# Mutating an antibody Fv against a phage tail assembly protein

The surface this antibody covered on the phage tail assembly protein of *Ralstonia pickettii* was mostly helical, with a charged loop joining two of the helices. Every complex described here was a model, and every binding outcome was predicted from such models rather than measured.

Target sequence: MAKILNLDKLSSNDERELNIGGNAYPVKPMSVEDFIETTLTAERLEGEKSIAKQIQATVKLIKRSVPTIDEQTLLQLSLEQLRAVTAFVRGEDPADIVEEREAGSGN

Starting antibody: VH: EVQLVESGGGLVQPGGSLRLSCAASGFTSGIILYSWVRQAPGKGLEWVATIRELLYVIYYLDSVKGRFTISRDSSKNTLYLQMNSLRAEDTAVYYCAPGQGYSGNYWGQGTLVTVSS VL: DIQMTQSPSSLSASVGDRVTITCKASQNINNNLAWYQQKPGKAPKTLIYLASSLQTGVPSRFSGSGSGTDFTLTISSLQPEDFATYFCLQDLKTPWTFGQGTKVEIK

Co-folded model of the target and the binder:
């Protein structure tokens, strides 16, 4: 008798979005490919001391998870806001980093 | 002036757990790396883990991967090291420091972890 | 891994002496080298970063030089408070590694 794992039943119901300047940007769940790229980025940066290169790497990783956002929108954030976006995109608890989104912002 | 104060060390049996804390005061937003460095009694310095604040990218010494977890709570300006499955060779004074050589004299005083039966 | 070898392991010197400590990397680390001072029972203190940059609050008798694989810490006129162990650190590539230390004893 074959055992069946139904991956469709394991799909996430997690809907997250970034709200920046009144615009909403949906967050894509991290795929295996996204985990690989995050790991490779960590390896490339391990001795990197340039803030600019770290910001560039941060923006690239965010855009993988938020494909509708443009780079310039991210570059206009404060460093505190960029840290919060990064944590939110990775699925960290936003209560420690960002203000709670207002309930009922809707579809 | 920036100060770092480590806490949470103590005596624990092999296989046990401890969580170290490093509370920062007076920190500026210009510090983007935080590290744990340890020193076994009478021995040299050994890097343990680093977190890149901006990217939340983490690096570990191979011997602690899977057992130790570095994290940071920016709302409390506190760096953590969760240490699980402790071994005798983890016995050391643990220091927190802003990462690679850019920071001033911001090493904490250290907190002693002793792992023995 | 990048190995850091310090020379000498220990030395004795008189107040006023010029003291030189060397650190050799097993591969090119450019200027990704720091020097630390540690007194018995105390936390390490940063002296030099980026091979030659003097940390704020460190006396000018300390200096660092070198690039690539060969680095030198110099104390131009040894003082009684300079009794300590000195470490180099490479922070180019993980694992970030310290030299074994050089113990400086005041005669």
């Amino acid at each position: 008798m074959a055992k069946i794992l139904n991956l469709d039943k394991l799909s996430s119901n997690d809907e997250r979005e970034l709200n920046i300047g009144g615009n909403a940007y949906p967050v894509k769940p991290m795929s295996v490919e996204d985990f690989i790229e995050t790991t490779l980025t960590a390896e490339r940066l391990e001795g990197e001391k340039s803030i600019a290169k770290q910001i560039q790497a941060t923006v690239k990783l965010i855009k993988r998870s938020v494909p509708t956002i443009d780079e310039q929108t991210l570059l206009q954030l404060s460093l505190e806001q960029l840290r919060a976006v990064t944590a939110f995109v990775r699925g960290e608890d936003p209560a420690d980093i960002v203000e709670e989104r207002e309930a009922g912002s809707g579809n | 002036e920036v100060q770092l104060v480590e806490s949470g060390g103590g005596l624990v049996q092999p296989g046990g757990s401890l969580r170290l804390s490093c509370a920062a005061s007076g920190f500026t937003s210009g510090i983007i790396l935080y590290s744990w460095v340890r020193q076994a009694p009478g021995k040299g310095l050994e890097w343990v883990a680093t977190i890149r604040e901006l990217l939340y990218v983490i690096y570990y010494l191979d011997s602690v991967k899977g057992r130790f977890t570095i994290s940071r709570d920016s709302s409390k300006n506190t760096l953590y090291l969760q240490m699980n499955s402790l071994r005798a060779e983890d016995t050391a004074v643990y220091y927190c420091a802003p990462g690679q050589g850019y920071s001033g004299n911001y090493w904490g005083q250290g907190t002693l972890v002793t792992v023995s039966s | 891994d990048i190995q850091m070898t310090q020379s000498p392991s220990s030395l004795s010197a008189s107040v006023g002496d010029r003291v030189t400590i060397t650190c050799k990397a097993s591969q090119n680390i450019n200027n990704n080298l720091a020097w630390y001072q540690q007194k018995p029972g105390k936390a390490p203190k940063t002296l030099i970063y980026l091979a030659s940059s003097l940390q704020t609050g460190v006396p000018s008798r300390f200096s660092g030089s070198g690039s690539g694989t060969d680095f030198t810490l110099t104390i131009s006129s040894l003082q009684p408070e300079d009794f300590a162990t000195y470490f180099c650190l490479q922070d180019l590539k993980t694992p970030w590694t310290f030299g074994q230390g050089t113990k400086v004893e005041i005669k």

The prefixes H: and L: mark the antibody's heavy and light chains, and unprefixed residues belong to the target. Numbering runs sequentially along each chain.

At the start, CDR-H2 lay against the helices, reaching from Ala42 to Arg90, while the light chain and CDR-H3 met the loop from Glu46 to Lys49. Each step mutated the running best, initially the starting antibody, and was compared with it.

## Step 1: L:L92V

L:L92V left predicted binding about level. In CDR-L3, L:Leu92 only grazed Glu46 and Gly47, and the shorter valine brushed those two and Lys49. Neither side chain seemed to contribute much, and leucine stayed.

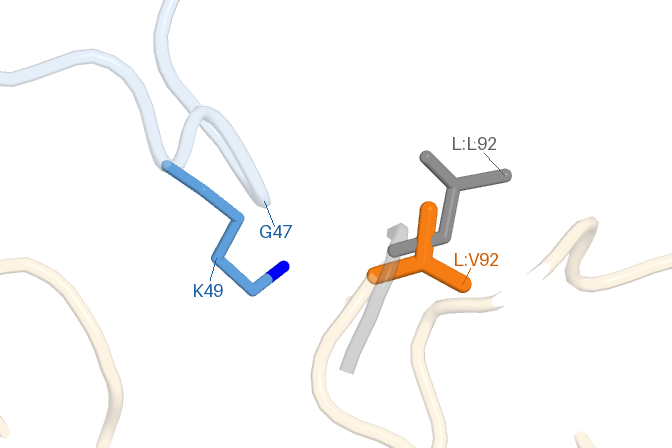
L:L92V near Gly47 and Lys49, with the old side chain gray, the new one orange and target residues blue. Here and below, any dashes link polar atoms that lie close in one sampled model; the description keeps to bonds found in a majority of the models.

## Step 2: H:Y59Q

Modelling H:Y59Q suggested essentially unchanged binding. H:Tyr59 of CDR-H2 had rested against Ala42 and Glu46 and hydrogen-bonded to the Ala42 backbone, whereas glutamine hardly reached Glu46. H:Arg52 and H:Leu55 also lost contacts. Why these losses cost so little was unclear, and the mutation was not kept.

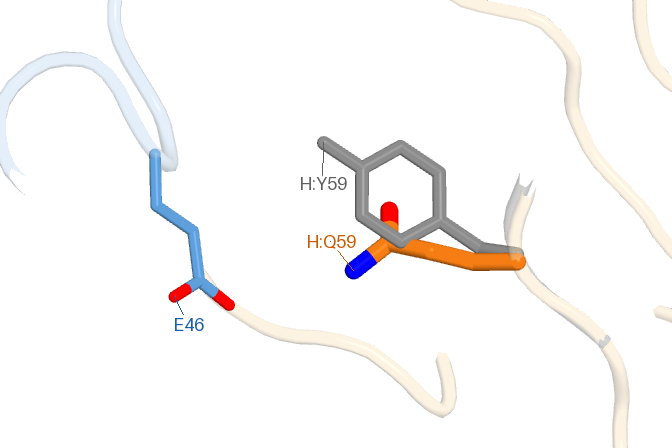
H:Y59Q beside Glu46, with the old binder laid onto the new pose.

## Step 3: H:R52I+H:Y56S

Following H:R52I+H:Y56S, the antibody was predicted to bind far more weakly. In CDR-H2, H:Arg52 had hydrogen-bonded to Gln54 and the backbone of Leu45, Glu46 and Glu48, while H:Tyr56 leaned on Arg90. The variant could not be placed reliably, so its contacts were unknown. Isoleucine has no hydrogen-bonding side chain and serine offers little surface, so either could have contributed. Both were discarded.

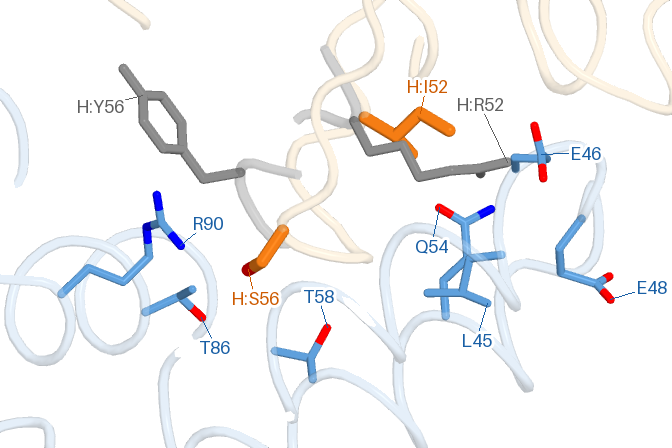
H:R52I+H:Y56S laid onto the earlier design's pose, near Leu45, Glu46, Glu48, Gln54 and Arg90.

## Step 4: H:Q100Y+L:N32Q

For H:Q100Y+L:N32Q, predicted binding moved in neither direction. H:Gln100 of CDR-H3 had no consistent partner, while tyrosine settled against Lys49. In CDR-L1, glutamine traded the L:Asn32 hydrogen bond to Lys49 for one to the Gly47 backbone. Gains and losses may have cancelled, and the running best stood.

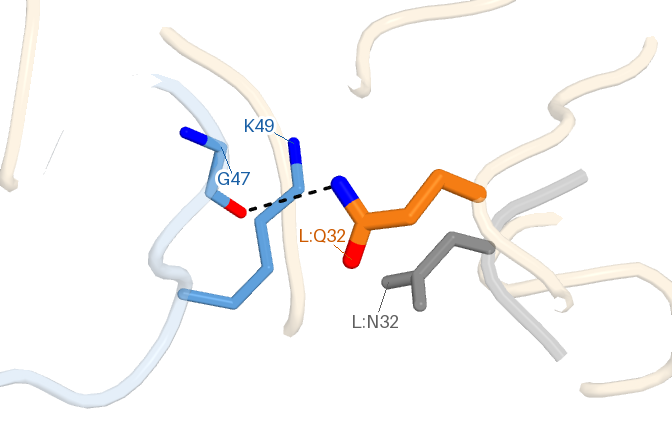
L:N32Q beside Gly47 and Lys49.

## Step 5: H:S29E+H:R52N

The model of H:S29E+H:R52N pointed to better binding. H:Ser29 of CDR-H1 had skimmed Arg83, and glutamate found no stable contact. H:Asn52 kept the hydrogen bond to Gln54 but gave up arginine's bonds to the target backbone, and H:Leu55 slipped off Ala57.

The contacts did not explain the gain, and neither mutation could be credited alone. They did suggest that a compact polar partner for Gln54 was sufficient. This variant became the running best.

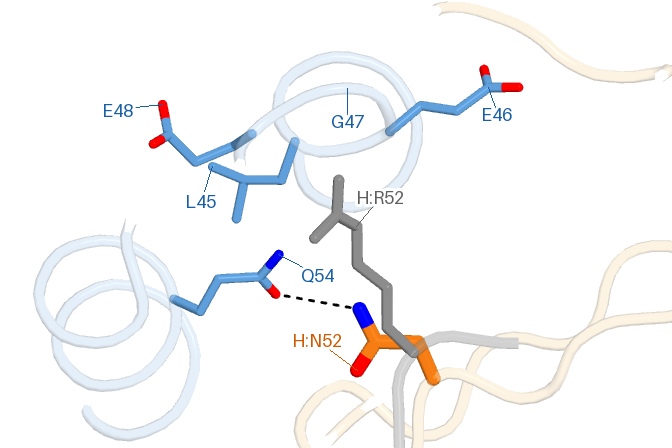
H:R52N near Gln54 and the stretch from Leu45 to Glu48.

## Step 6: L:N32F+L:L92I

With L:N32F+L:L92I, predicted binding became far weaker. L:Asn32 had hydrogen-bonded to Lys49, and L:Leu92 had sat at the fringe of Glu46 and Gly47. No trustworthy pose emerged for the variant. Since glutamine and valine had been tolerated at these positions, a bulky nonpolar ring beside the lysine was a plausible but unproven cause. The pair was dropped.

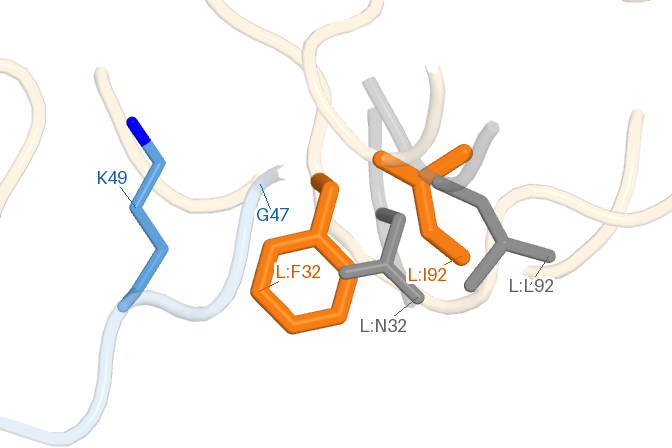
L:N32F+L:L92I near Gly47 and Lys49.

## Step 7: H:Y102H

H:Y102H had no clear effect on predicted binding. Both rings lay against Lys49 from CDR-H3, so the smaller one apparently covered the lysine adequately. Tyrosine was retained.

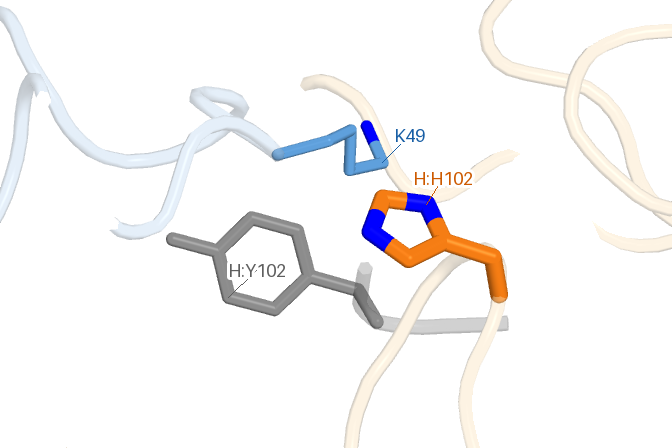
H:Y102H beside Lys49, with the old binder laid onto the new pose.

## Step 8: H:Y56S

Evaluating H:Y56S on its own suggested poorer binding. In the running best, H:Tyr56 spread across Ala87, Arg90 and Glu92. Serine touched only Arg90, to which its backbone formed a hydrogen bond. That bond probably could not replace the ring's broad coverage, and tyrosine stayed.

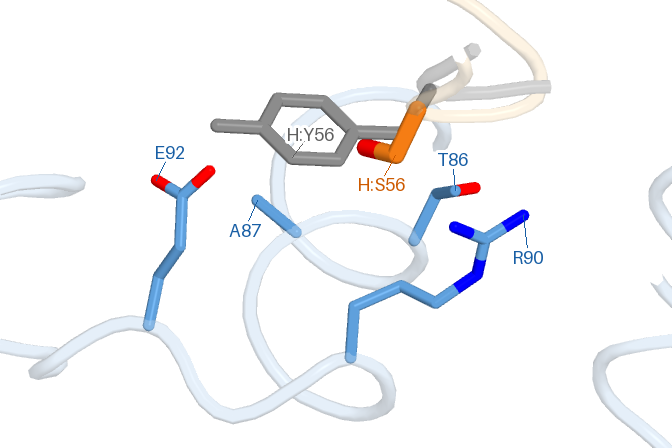
H:Y56S among Thr86, Ala87, Arg90 and Glu92.

## Step 9: H:I32F

After H:I32F, the antibody was expected to bind more strongly. H:Ile32 of CDR-H1 by then made only glancing contact with Ile51 and Arg83, whereas phenylalanine nestled against Lys49, Ile51 and Gln54. The larger ring likely filled space that isoleucine had left open.

Nearby, H:Leu55 regained Ala57. H:Leu54 exchanged packing against Thr58 and Leu82 for contact with Ile51 and a backbone hydrogen bond to Thr58. The mutation was carried forward.

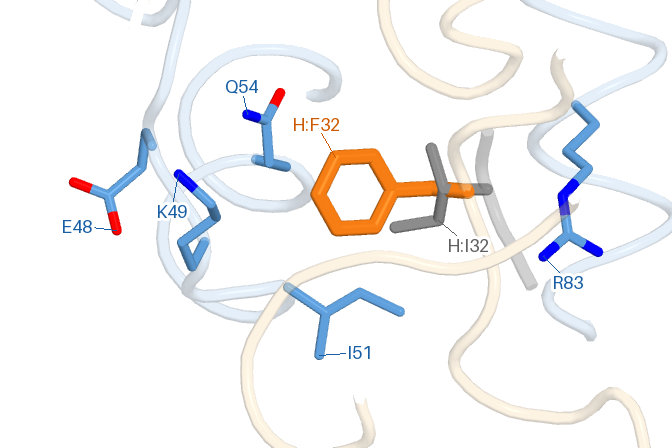
H:I32F near Lys49, Ile51, Gln54 and Arg83.

## Step 10: L:T94P

L:T94P sent predicted binding sharply downward. L:Thr94 of CDR-L3 had held Glu46 with hydrogen bonds from both backbone and side chain. Proline, which has neither a backbone NH nor a hydroxyl, merely rested against it.

The pose shifted, and H:Phe32 left Ile51 and Gln54 for Arg83. Despite a new hydrogen bond from H:Tyr56 to Glu92, the outcome suggested that threonine had helped position the whole antibody. It was kept.

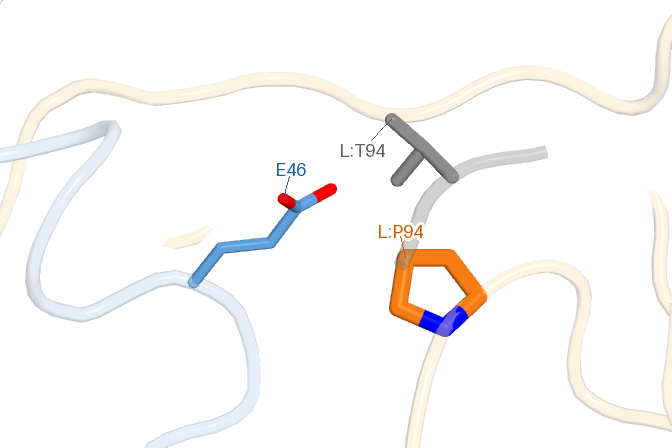
L:T94P beside Glu46.

## Step 11: H:E53P

The calculation for H:E53P indicated weaker binding. Proline in CDR-H2 still touched Arg83 but lost the salt bridge made by H:Glu53. H:Leu54 came away from Ile51, while framework H:Arg72 gained a salt bridge to Glu80. Proline's constrained backbone may have disturbed the loop, and the mutation was set aside.

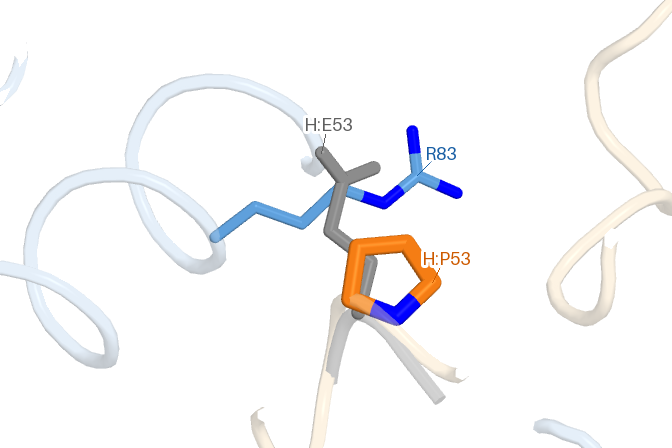
H:E53P beside Arg83.

## Step 12: H:L54S

Following H:L54S, the antibody was predicted to bind about as strongly as before. H:Leu54 of CDR-H2 had lain against Ile51, Gln54 and Ile55, with backbone hydrogen bonds to Thr58 and Thr86. Serine kept the Thr58 bond and added one to Gln54.

H:Phe32 traded Gln54 for Ile55, H:Leu55 lost Ala57 and Thr58, and H:Glu29 reached Leu79 and Arg83. The new contacts perhaps offset the lost ones. Leucine remained.

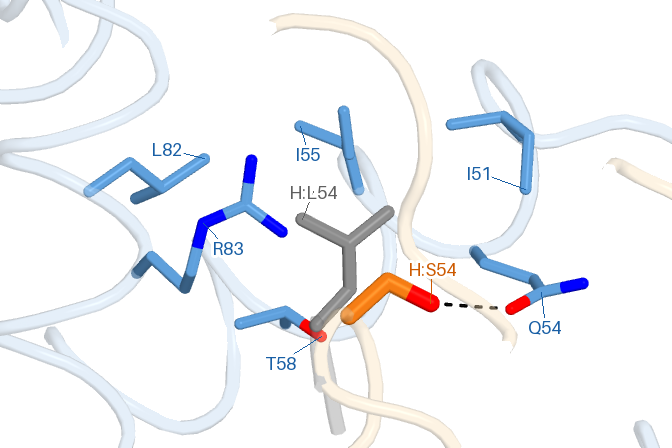
H:L54S near Ile51, Gln54, Ile55 and Thr58.

## Step 13: H:Q100R

For H:Q100R, the predicted direction was downward. H:Gln100 had come to rest on Lys49, but arginine scarcely met it. L:Thr94 gained packing against Glu46, and H:Leu55 lost Thr58. Because uncharged tyrosine had been tolerated here, repulsion between arginine and lysine was a reasonable explanation. Glutamine stayed.

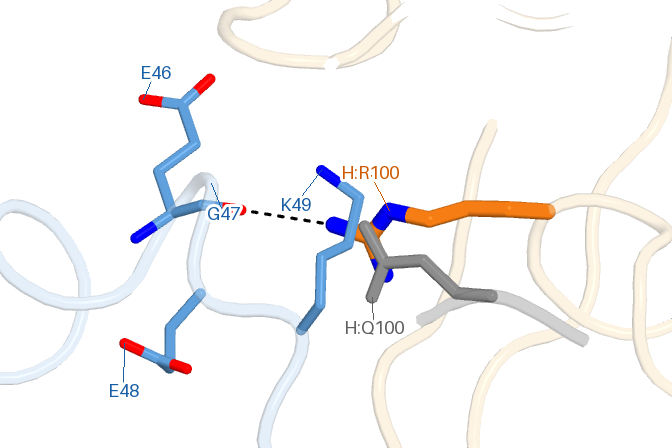
H:Q100R near the loop from Glu46 to Lys49.

## Step 14: L:D91T

Modelling L:D91T suggested poorer binding. L:Asp91 of CDR-L3 had gripped Lys49 through a salt bridge and a backbone hydrogen bond. Threonine preserved the backbone bond but replaced the charge pair with a neutral hydrogen bond, and H:Gln100 lost touch with the lysine. Lys49 seemed to prefer an acidic partner, and aspartate was retained.

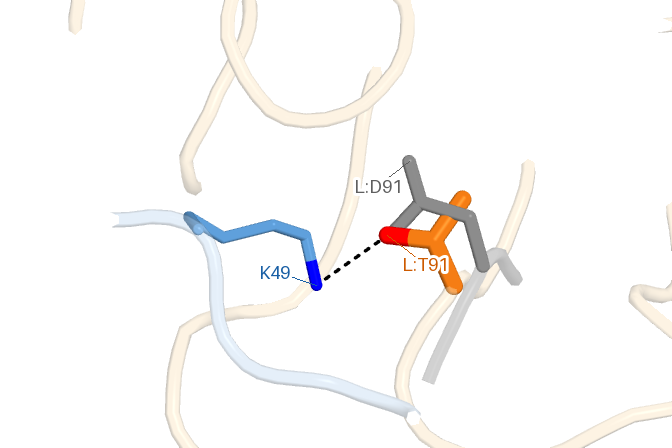
L:D91T beside Lys49.

## Step 15: H:E53V

With H:E53V, the antibody was predicted to bind more strongly. Valine stayed against Arg83 without glutamate's salt bridge, so the contacts offered no obvious reason for the gain. A small nonpolar side chain may have suited the arginine's hydrocarbon stem while costing less to remove from water. The result also implied that the decline with proline reflected more than lost charge. Valine joined the running best.

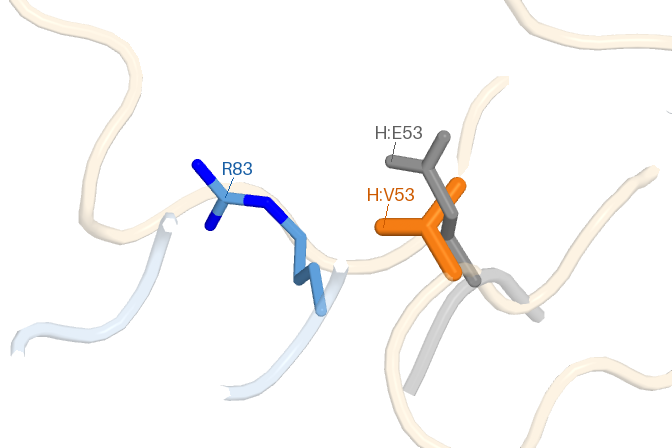
H:E53V beside Arg83.

## Step 16: H:Y56L+H:Y59L

H:Y56L+H:Y59L lowered predicted binding. H:Leu56 kept Thr86, Ala87 and the backbone hydrogen bond to Arg90, but lost tyrosine's packing against Arg90 and Glu92. H:Leu59 only brushed Glu46, where tyrosine had lain snugly. H:Leu55 gained a backbone bond to Arg90, and H:Leu54 lost its bond to Thr58.

The earlier single mutations made the loss of H:Tyr56 the likelier cause, although this step did not separate the two. Neither was kept.

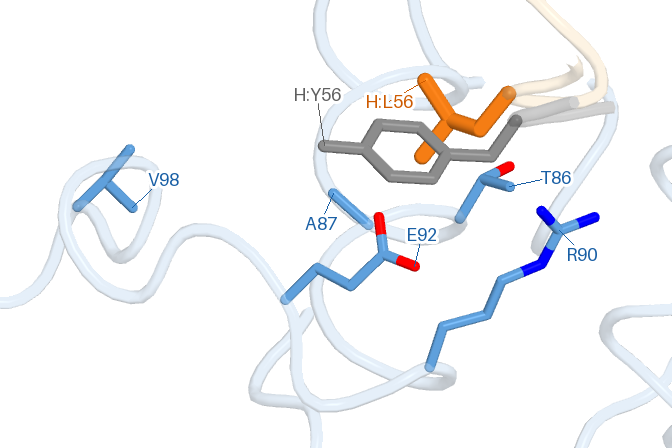
H:Y56L among Thr86, Ala87, Arg90, Glu92 and Val98.

## The resulting antibody

The best design overall combined H:S29E+H:I32F+H:R52N+H:E53V. It was predicted to bind far better than the starting antibody, with a confidently modelled interface.

Final sequence: VH: EVQLVESGGGLVQPGGSLRLSCAASGFTEGIFLYSWVRQAPGKGLEWVATINVLLYVIYYLDSVKGRFTISRDSSKNTLYLQMNSLRAEDTAVYYCAPGQGYSGNYWGQGTLVTVSS VL: DIQMTQSPSSLSASVGDRVTITCKASQNINNNLAWYQQKPGKAPKTLIYLASSLQTGVPSRFSGSGSGTDFTLTISSLQPEDFATYFCLQDLKTPWTFGQGTKVEIK

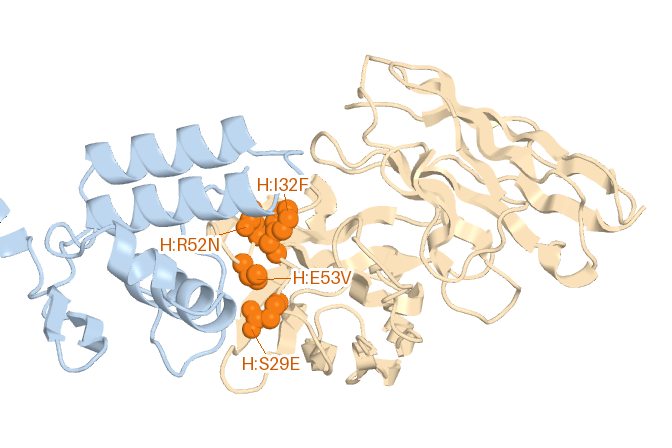
The whole final complex, with the target pale blue, the binder pale orange and side chains that differ from the start as orange spheres.

## What this target wants from a binder

At the charged loop, the predictions favored precise polar partners: acidic L:Asp91 and the amide of L:Asn32 for Lys49, and the backbone and hydroxyl of L:Thr94 for Glu46.

On the helices, they favored aromatic rings at H:Phe32, against Ile51 and Gln54, and at H:Tyr56, across Thr86, Ala87, Arg90 and Glu92. Small, nonpolar H:Val53 suited Arg83, and compact H:Asn52, introduced together with H:Glu29, served Gln54. H:Leu55 and H:Val57 supplied further nonpolar contact, though neither was varied.

The models tolerated the single substitutions tried at H:54, H:59, H:102 and L:92. They disfavored proline at H:53 or L:94, a smaller side chain at H:56, and either adding positive charge or removing negative charge beside Lys49. Nonpolar replacements at H:52 and L:32 also warranted caution, though each was tried only alongside another mutation.